# Editing a helical minibinder against RuvC

Target sequence: MLVLGIDPGTATTGYGFLEAHPDGSFSAVAYGVILTPAKTPLPERLLLLHQRLQELLQRYPPQGAAVEKLFFQRNVTTAMSVGQARGVVLLALAQHNIPVAEYTPNEVKMAVTGYGSAGKAQMQRMVKMLLGLEDIPKPDDAADALAVALCHAQHLRWHAHSEILESG

Starting binder sequence: QEELMEALIYVEQAILFAIVLADEERIAESGGGEDAAEKDRQMREFVRELQKEFFPFQEHMIELAAQQ

Predicted complex (target, then binder):
Amino acid sequence: MLVLGIDPGTATTGYGFLEAHPDGSFSAVAYGVILTPAKTPLPERLLLLHQRLQELLQRYPPQGAAVEKLFFQRNVTTAMSVGQARGVVLLALAQHNIPVAEYTPNEVKMAVTGYGSAGKAQMQRMVKMLLGLEDIPKPDDAADALAVALCHAQHLRWHAHSEILESG
Amino acid sequence: QEELMEALIYVEQAILFAIVLADEERIAESGGGEDAAEKDRQMREFVRELQKEFFPFQEHMIELAAQQ
């Protein structure tokens, strides 16, 4: 089962594709960032983000995607930038008929570490270990996206299994 | 059912987290190099084997709860 996690931002959007294997293990398929030039007008940056997402979704068609919920926004400018990028991400996913889920930062930490107060370095090491990677995935935005993907993959795996048992 | 599934995920991840934290100390005591890389590889394999054990256990627990 191919699952996508996204960490949206206008300048930098993190993405992580993982395979949830039938045996209970996970592996990374592709991860990285989409960068948009700072000297480019916002509409063109959002168009570039959308075009790069379309290319990724065509190459790696996921069965489900997840984005982190907007939570505790202290900076209005940052909140607006994240919201604009997030809207582009949701549009691209809808165009591909990909179901989308949202998770709070605490839900992601709980699903990755079982500990809602886990630090960033601890989260990154768990992402590495859960995906069997030789190195901590970089940059940080890609690791964050993979954490969101891991959270969603575990919930999707259980929803699919629960539906089979209930229908059987 | 969903509350049971989330509880199982969180407990299993907490177990893995505790193991990974303890392994960080073991690797740090090694002083780096080839020995640290081999210990890291061993831990990655151990985590993968635990993931494979947790999944059938979760399925069994859900099946038992459904039969009650």
């Amino acid at each position: 089962m191919l699952v996508l996690g996204i960490d949206p931002g206008t300048a930098t959007t993190g993405y992580g594709f993982l395979e949830a294997h039938p045996d209970g293990s996970f592996s990374a398929v592709a991860y990285g960032v989409i960068l948009t030039p700072a000297k480019t007008p916002l509409p063109e940056r959002l168009l570039l983000l959308h075009q790069r997402l379309q290319e990724l979704l065509q190459r790696y068609p996921p069965q489900g995607a997840a984005v982190e919920k907007l939570f505790f926004q202290r900076n209005v400018t940052t909140a607006m930038s994240v919201g604009q990028a997030r809207g582009v991400v949701l549009l691209a996913l809808a165009q591909h008929n990909i179901p989308v889920a949202e998770y709070t930062p605490n839900e992601v930490k709980m699903a990755v570490t079982g500990y809602g107060s886990a630090g960033k370095a601890q989260m990154q090491r768990m992402v590495k270990m859960l995906l069997g990677l030789e190195d901590i995935p970089k940059p940080d935005d890609a690791a964050d996206a993979l954490a969101v993907a891991l959270c969603h993959a575990q919930h999707l795996r259980w929803h699919a299994h629960s539906e089979i048992l209930e229908s059987g | 059912q969903e509350e049971l599934m989330e509880a199982l995920i969180y407990v299993e991840q907490a177990i893995l987290f505790a193991i990974v934290l303890a392994d960080e100390e073991r690797i740090a005591e090694s002083g780096g190099g080839e020995d640290a890389a081999e210990k890291d590889r061993q831990m990655r394999e151990f985590v993968r084997e635990l993931q494979k054990e947790f999944f059938p256990f979760q399925e069994h627990m859900i099946e038992l709860a459904a039969q009650q």

The target was RuvC, an endonuclease that resolves Holliday junctions, here from the Terrabacteria group. The binder had 68 residues and met it with two helices. All structures and outcomes below came from comparing computed models, and none was measured.

In the starting model, the binder's first helix lay along the target's Met110 to Tyr115 and reached Gln122, Arg125 and Met126. The second helix ran from the target's Lys128, Met129 and Leu130, past the Pro22 to Ser25 segment, to Trp158, His161 and Leu165. Each variant was made from, and compared with, the best design so far, called the incumbent. Edits always refer to binder residues.

## Glu2Gln

Adding Glu2Gln to the binder was predicted to make binding no different. Glu2 only grazed the target's His159, and the uncharged glutamine found no lasting partner. New packing appeared elsewhere, from binder Leu8 to target Trp158 and from binder Gln13 to target Gln154, without evident benefit. The starting design remained the incumbent.

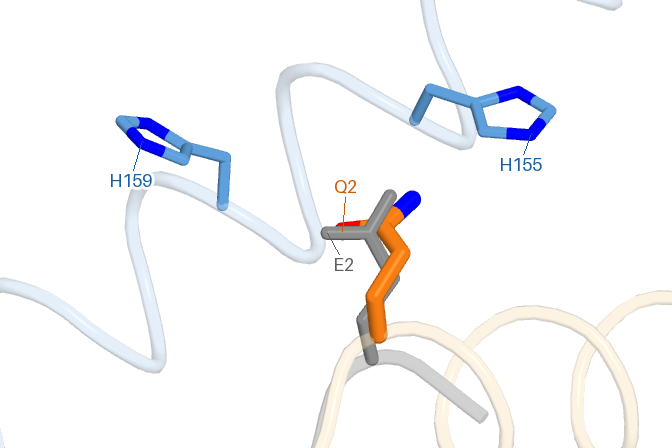
Glu2Gln near the target's His155 and His159, with the old side chain gray, the new one orange and target residues blue, as in all the close-ups. Throughout, dashed lines are the polar contacts of just the one model drawn; the discussion ignores those that don't recur across predictions.

## Ala14Lys/Val20Phe

Ala14Lys/Val20Phe gave what was likely a poorer binder than the incumbent. Ala14 had made a backbone-to-backbone hydrogen bond with the target's Thr113 and rested on Gly114, while Val20 fitted against the target's Arg125, Met126 and Met129. The variant could not be placed reliably on the target. Both new side chains were much larger, so either may have crowded the interface. Neither was kept.

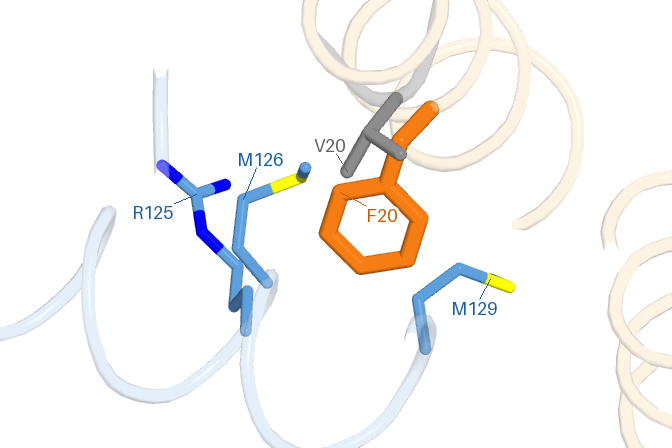
Val20Phe with the target's Arg125, Met126 and Met129.

## Asp40Gln

Asp40Gln was best thought of as a predicted downgrade to binding. Asp40, on the second helix, had formed a salt bridge with the target's Lys128. Glutamine can form hydrogen bonds but carries no charge, and with it the model gave no dependable binding mode. This single edit suggested that the charge pair helped anchor the binder, and Asp40 stayed.

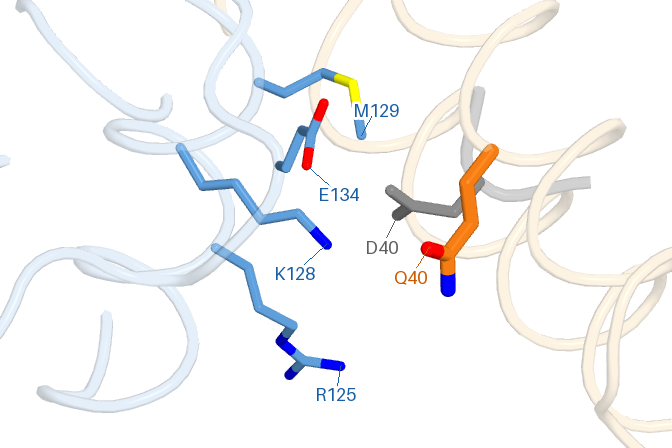
Asp40Gln with the target's Arg125, Lys128, Met129 and Glu134.

## Phe17Trp/Leu21Asn

Phe17Trp/Leu21Asn, on the first helix, disfavored binding in the model. Phe17 had nestled among the target's Thr113, Tyr115, Gln122 and Met126, whereas Leu21 only brushed Gln122. The variant's position on the target was uncertain. Tryptophan may have been too bulky for the site, or asparagine, a poor helix former, may have unsettled the helix. The pair was dropped.

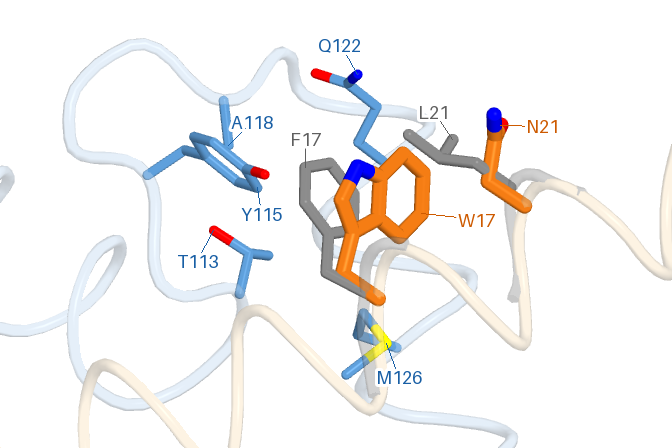
Phe17Trp/Leu21Asn with the target's Thr113, Tyr115, Ala118, Gln122 and Met126.

## Asp40Ala/Phe55Gly

After Asp40Ala/Phe55Gly, the binder was expected to bind far more loosely. Alanine removed the charge that paired with the target's Lys128. Glycine removed the ring that had covered the target's Pro22, Asp23, Gly24 and Arg157, and it also tends to destabilize helices. No trustworthy arrangement emerged, plausibly because separate footholds were lost at once. The incumbent stood.

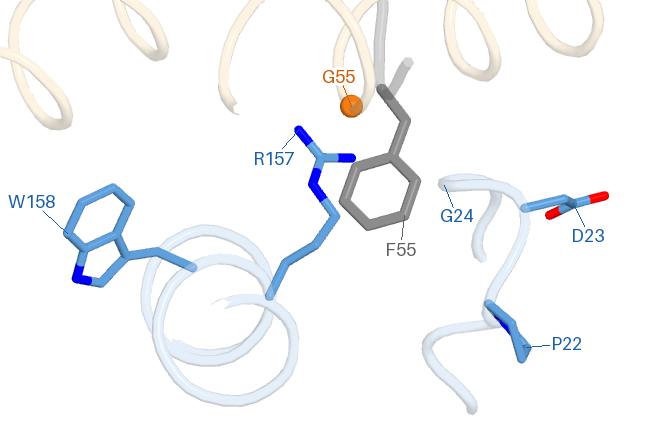
Phe55Gly with the target's Pro22, Asp23, Gly24, Arg157 and Trp158.

## Gln13Ala/Gln51Met

Predicted binding strength for Gln13Ala/Gln51Met was higher than for the incumbent. Gln13 had lain against the target's Ala111, Val112 and Thr113, and alanine retained Val112 and Thr113. Gln51 had touched the target's Ser25 and hydrogen-bonded to the backbone of Leu130. Methionine instead packed against Phe26 and Leu130, a greasy patch suited to a flexible nonpolar chain.

Binder Ile9 also gained the target's Ala111 and His155. Meanwhile, binder Ala14 lost its contacts with target Thr113 and Gly114, and binder Glu24 stopped packing against target Arg125. Better nonpolar fit may have outweighed the lost hydrogen bonds, though neither edit could be credited alone. This variant became the incumbent.

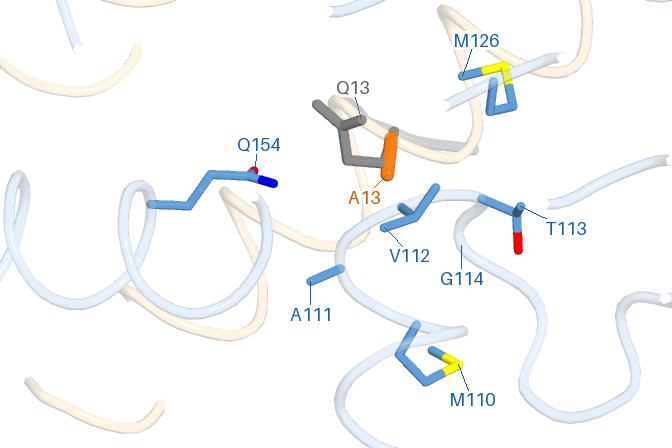
Gln13Ala with the target's Met110 to Gly114, Met126 and Gln154.

## Arg44Ile

Adding Arg44Ile was predicted to weaken binding. Arg44 had stretched across the target's Met129, Gly132, Leu133 and Glu134, donating a hydrogen bond to the Leu133 backbone. Isoleucine reached only Met129 and Gly132. This target loop seemed to call for a long side chain with a polar tip, and arginine was retained.

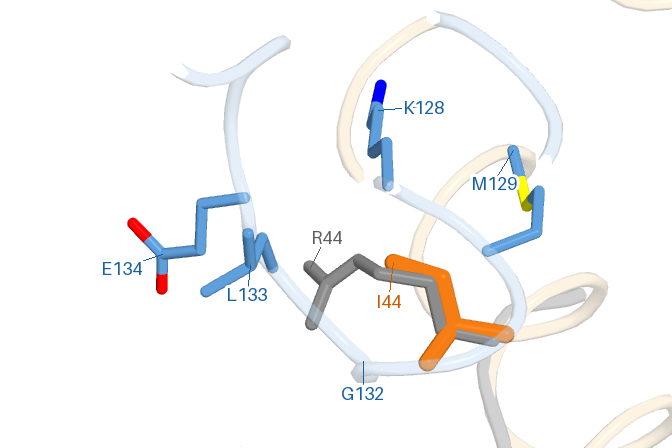
Arg44Ile with the target's Lys128, Met129 and Gly132 to Glu134.

## Leu16Arg/Ile62Thr

With Leu16Arg/Ile62Thr, the design was likely a far poorer binder than the incumbent. Leu16 had sat at the fringe of the target's Met126 and Leu130, and Ile62 had packed against the target's Trp158 and Leu165. The model could not settle on a placement for the variant. Each edit put a charged or polar group beside a hydrophobic surface, so either could have been costly. Both were discarded.

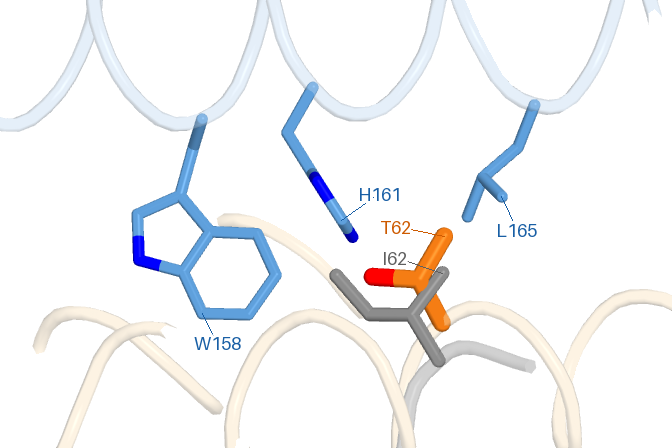
Ile62Thr with the target's Trp158, His161 and Leu165.

## Gln58Met/Glu59Leu

Gln58Met/Glu59Leu amounted to a neutral change in predicted binding. Met58 leaned on the target's Trp158 as glutamine had. Leu59 traded the glutamate's hydrogen bond and packing with target His161 for contact with Leu165, while binder Phe55 gained target His161 and lost Gly24. These exchanges may have cancelled out, and the incumbent was unchanged.

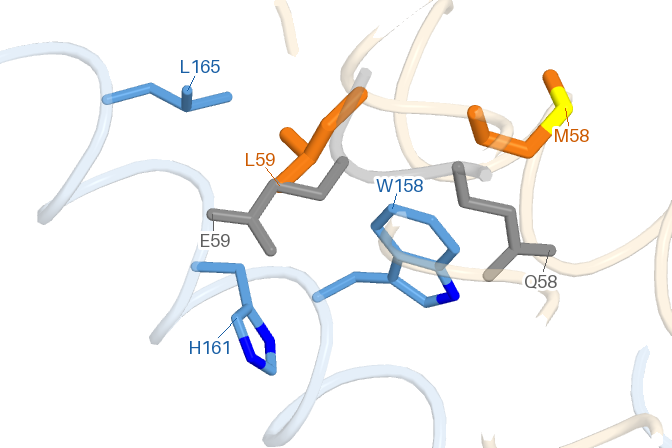
Gln58Met/Glu59Leu with the target's Trp158, His161 and Leu165.

## Glu24Ile/Glu63Phe

Glu24Ile/Glu63Phe was computed to disfavor binding. Glu24 had formed a salt bridge with the target's Arg125, which isoleucine could only pack against. Glu63 had skimmed the target's Leu165, and phenylalanine made no persistent contact. Giving up a charge pair while leaving a ring unpartnered could explain the decline. The edits were not carried forward.

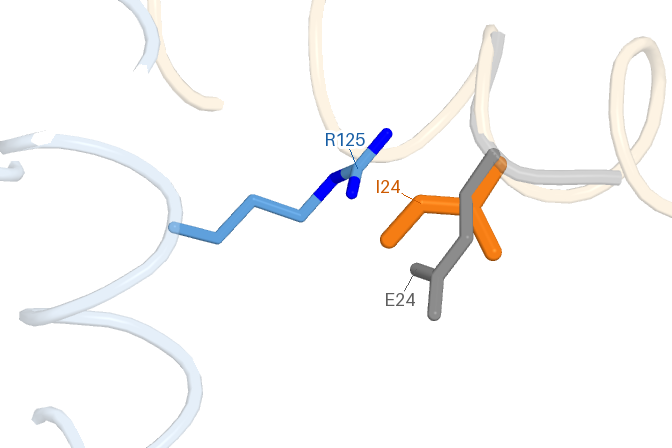
Glu24Ile with the target's Arg125.

## Met5Trp

After Met5Trp, the binder likely bound as before. Met5 had packed against the target's Trp158. Tryptophan kept that contact, reached Arg157 and hydrogen-bonded to the backbone of Gln154. However, binder Arg44 now sat near the target's Lys128, and repulsion between these positive charges may have offset the gain. Met5 stayed.

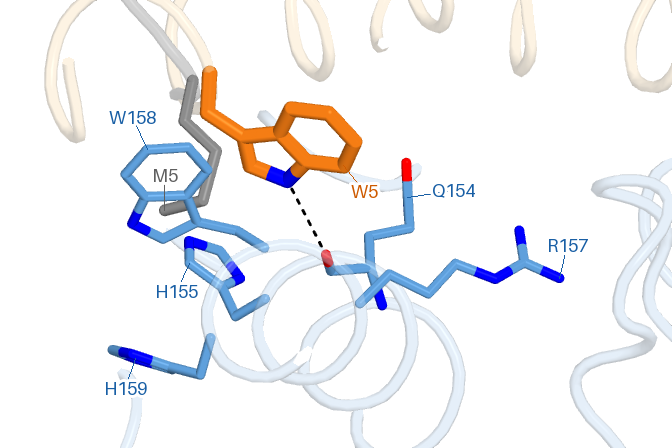
Met5Trp with the target's Gln154, His155, Arg157, Trp158 and His159.

## Leu21Met/Phe55His

Binding for Leu21Met/Phe55His seemed stronger in the model than for the incumbent. Leu21 had hardly reached the target's Arg125, whereas methionine lay against it, and binder Glu24 resumed packing there too. Phe55 had contacted the target's Gly24 and Arg157. Histidine kept both, added Asp23 and hydrogen-bonded to the backbone of Pro22.

Histidine offers a flat ring with polar nitrogens, a reasonable match for a loop with exposed backbone. Either edit or both could have supplied the gain, and both entered the new incumbent.

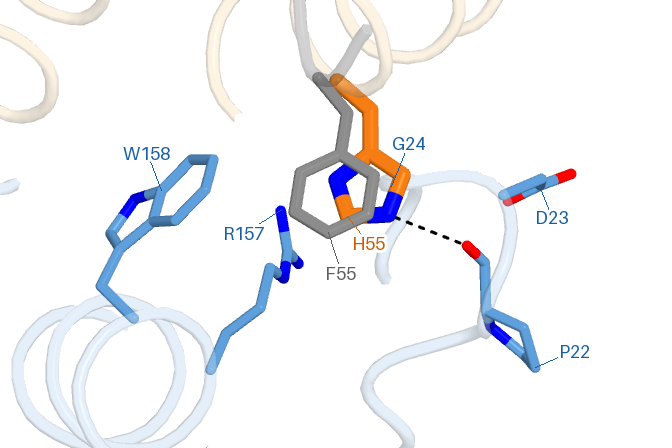
Phe55His with the target's Pro22, Asp23, Gly24, Arg157 and Trp158.

## Ala13His/Glu59Ala

Adding Ala13His/Glu59Ala was expected to make binding weaker. In this incumbent, Ala13 touched only the target's Thr113. Histidine also reached Ala111, Val112 and Leu130 and hydrogen-bonded to Gln154. Ala59 largely lost the glutamate's contact with target His161.

Elsewhere, binder Ala14, Met21 and Val47 gained target Gly114, Gln122 and Met129, respectively, while binder Ile9 lost target His155. The broader contact did not explain the decline, which could have come from either edit. The pair was set aside.

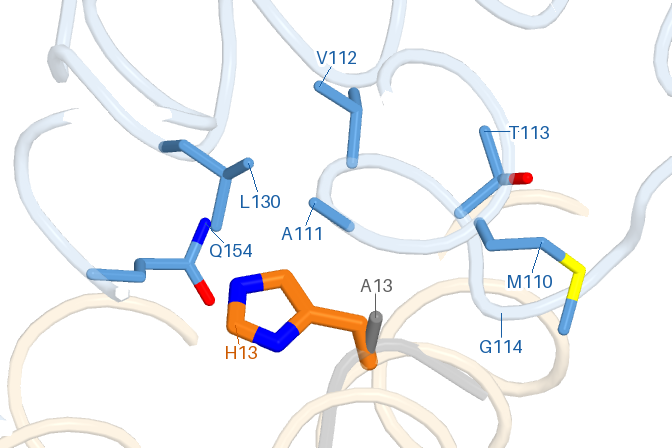
Ala13His with the target's Met110 to Gly114, Leu130 and Gln154.

## Glu24Asn/Arg44Leu

Glu24Asn/Arg44Leu yielded a probably poorer binder, by prediction, than the incumbent. Asn24 hydrogen-bonded to the target's Arg125, where glutamate had packed. Leu44 touched the target's Lys128, Met129 and Gly132 but fell short of Leu133 and Glu134. The same loop contacts had disappeared with Arg44Ile, making position 44 the likelier cause, although Asn24 was not tested alone. Neither edit was adopted.

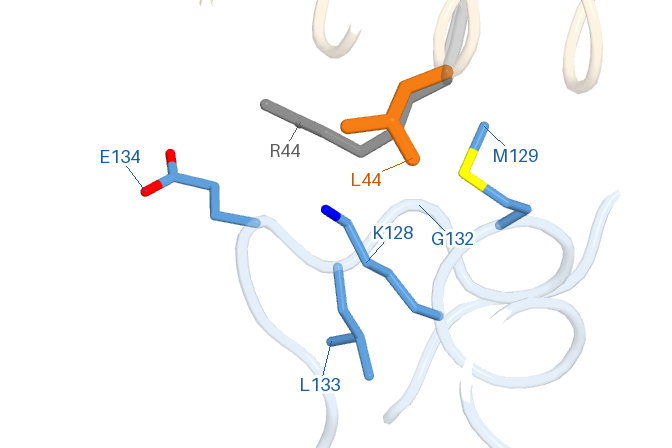
Arg44Leu with the target's Lys128, Met129 and Gly132 to Glu134.

## Phe17Leu/Val20Ile

Phe17Leu/Val20Ile counted as a large predicted downgrade to binding. Leu17 kept the target's Thr113 and Met126 but lost Gln122. Ile20 met the same target residues as valine: Arg125, Met126 and Met129. Binder Met21 came away from Arg125, and neither a salt bridge from binder Glu24 to that arginine nor a hydrogen bond from binder Gln1 to target Ser162 made up the difference.

Leucine may have underfilled the site, or isoleucine's extra carbon may have disturbed a close fit. Phe17 and Val20 remained.

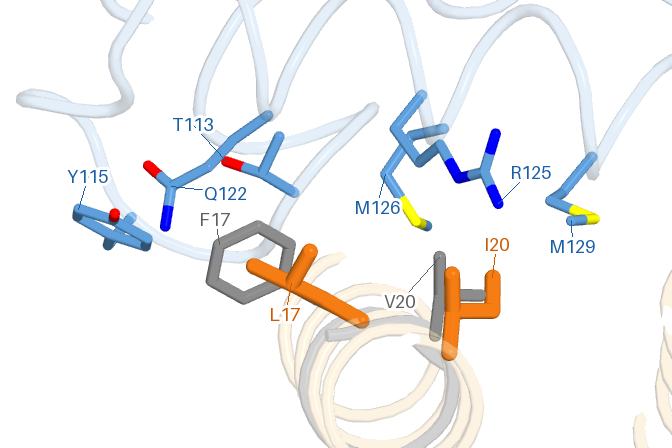
Phe17Leu/Val20Ile with the target's Thr113, Tyr115, Gln122, Arg125, Met126 and Met129.

## Ala13Asn/Gln58Ser

Ala13Asn/Gln58Ser had a neutral influence on modelled binding. Asn13 kept the target's Thr113, added Val112 and hydrogen-bonded to Gln154 and the Ala111 backbone. Ser58 still touched the target's Trp158. Binder Met21 gained target Gln122, and binder His55 gained Trp158. Polar groups must shed water to bond at an interface, which may be why the additions brought no net advantage. The incumbent held.

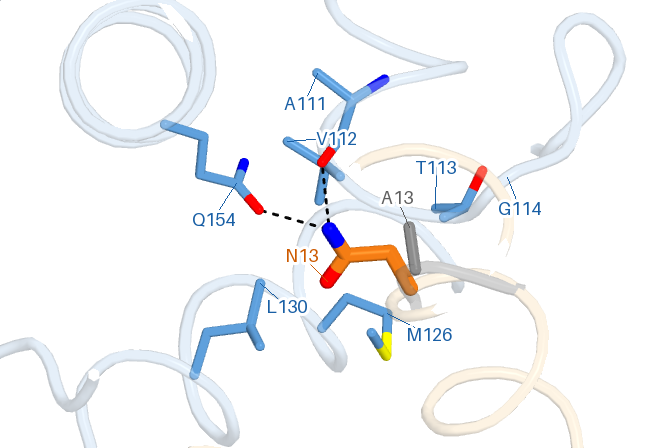
Ala13Asn with the target's Ala111 to Gly114, Met126, Leu130 and Gln154.

## Glu53Ala

After Glu53Ala, the binder was predicted to bind far more tightly. Neither residue at position 53 made steady contact with the target, and the only change noted was the loss of a salt bridge between binder Lys52 and target Asp23. The contacts therefore did not explain the gain. Alanine may have stabilized the second helix, or removing a negative charge from an acidic binder may have helped. This variant became the incumbent.

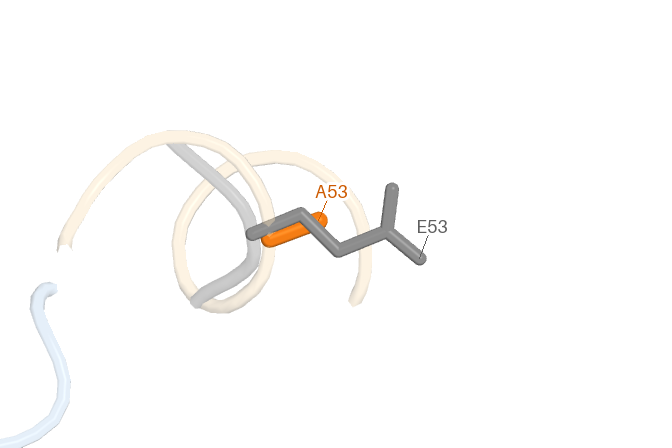
Glu53Ala, with no target residue close enough to be drawn.

## Met43Leu

Predicted binding strength for Met43Leu was level with the incumbent's. Both side chains packed against the target's Met129, suggesting that a nonpolar residue of about this size was sufficient. Methionine was retained.

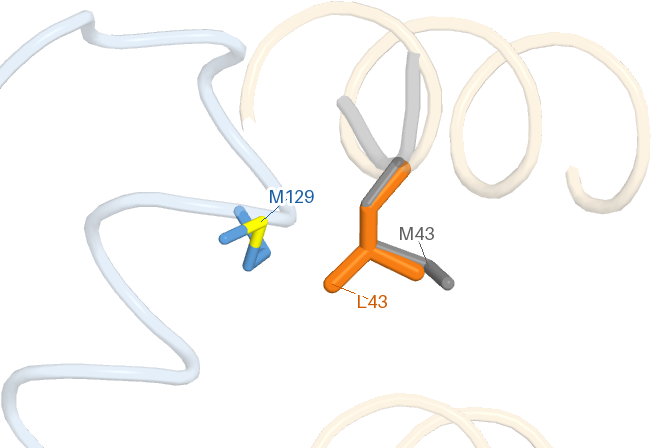
Met43Leu with the target's Met129.

## Asp40Glu/Met43Leu

Adding Asp40Glu/Met43Leu was expected to weaken binding. Leu43 again rested on the target's Met129. Glu40 kept the salt bridge to target Lys128, added another to Arg125 and touched Met129, but binder Arg44 lost target Leu133.

Because Met43Leu alone had been neutral, the decline pointed to Asp40Glu, at least alongside leucine. The longer acid may have disturbed the neighboring Arg44. With the earlier glutamine result, this suggested that both charge and length mattered at position 40. The variant was not kept.

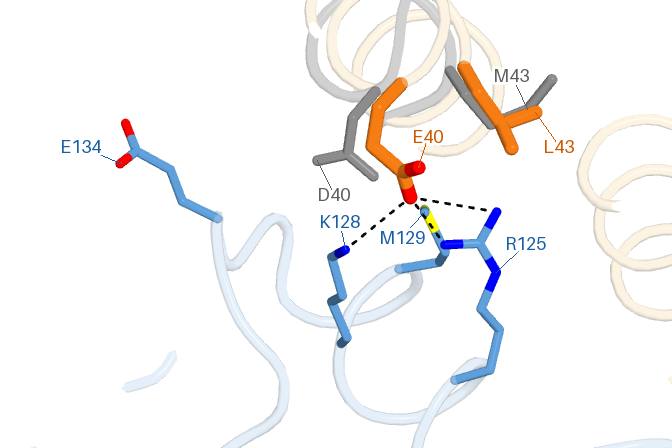
Asp40Glu/Met43Leu with the target's Arg125, Lys128, Met129 and Glu134.

## The best design

The best design carried Gln13Ala/Leu21Met/Gln51Met/Glu53Ala/Phe55His. Its modelled interface was confident, and its predicted binding was far better than that of the starting design.

Final binder sequence: QEELMEALIYVEAAILFAIVMADEERIAESGGGEDAAEKDRQMREFVRELMKAFHPFQEHMIELAAQQ

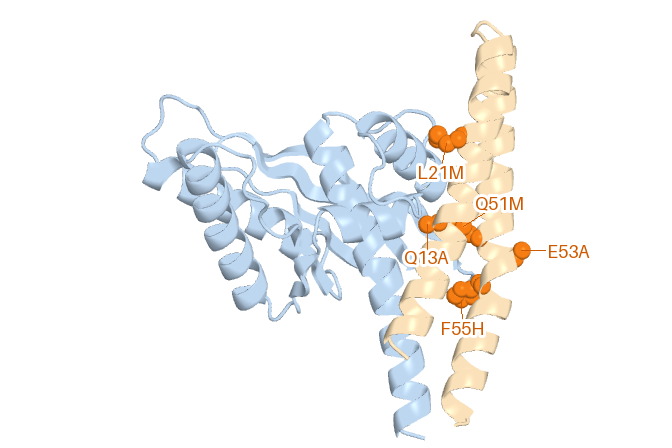
The whole final complex, with the target pale blue, the binder pale orange and the side chains that differ from the start as orange spheres.

## What this target wants from a binder

The predictions favored a closely fitted nonpolar center. Binder Phe17 and Val20 covered the surface around the target's Met126, methionine or leucine at 43 met Met129, and Val47 and Met51 lay on Leu130, with Met51 also reaching Phe26. Binder Ile9 and Ile62 packed against the target's Trp158. Every variant that resized 17 or 20, or made 62 polar, fared worse, although each carried a second edit.

Around that center, the clearest preferences were for a short acid at binder position 40, facing target Lys128, and arginine at 44, spanning the target's Gly132 to Glu134. Paired edits also supported a small residue at 13, methionine at 21 beside target Arg125, and histidine at 55 against the target's Pro22 loop. Alanine at 53 was strongly favored without contacting the target, while the changes tried at 2, 5 and 58 made little difference.

The predictions argued against neutralizing or lengthening Asp40, replacing Arg44 with a shorter hydrophobic residue, and putting charged or polar groups against the greasy patches. They also cautioned against choosing edits for added contacts alone, since extra hydrogen bonds and salt bridges repeatedly failed to improve computed binding.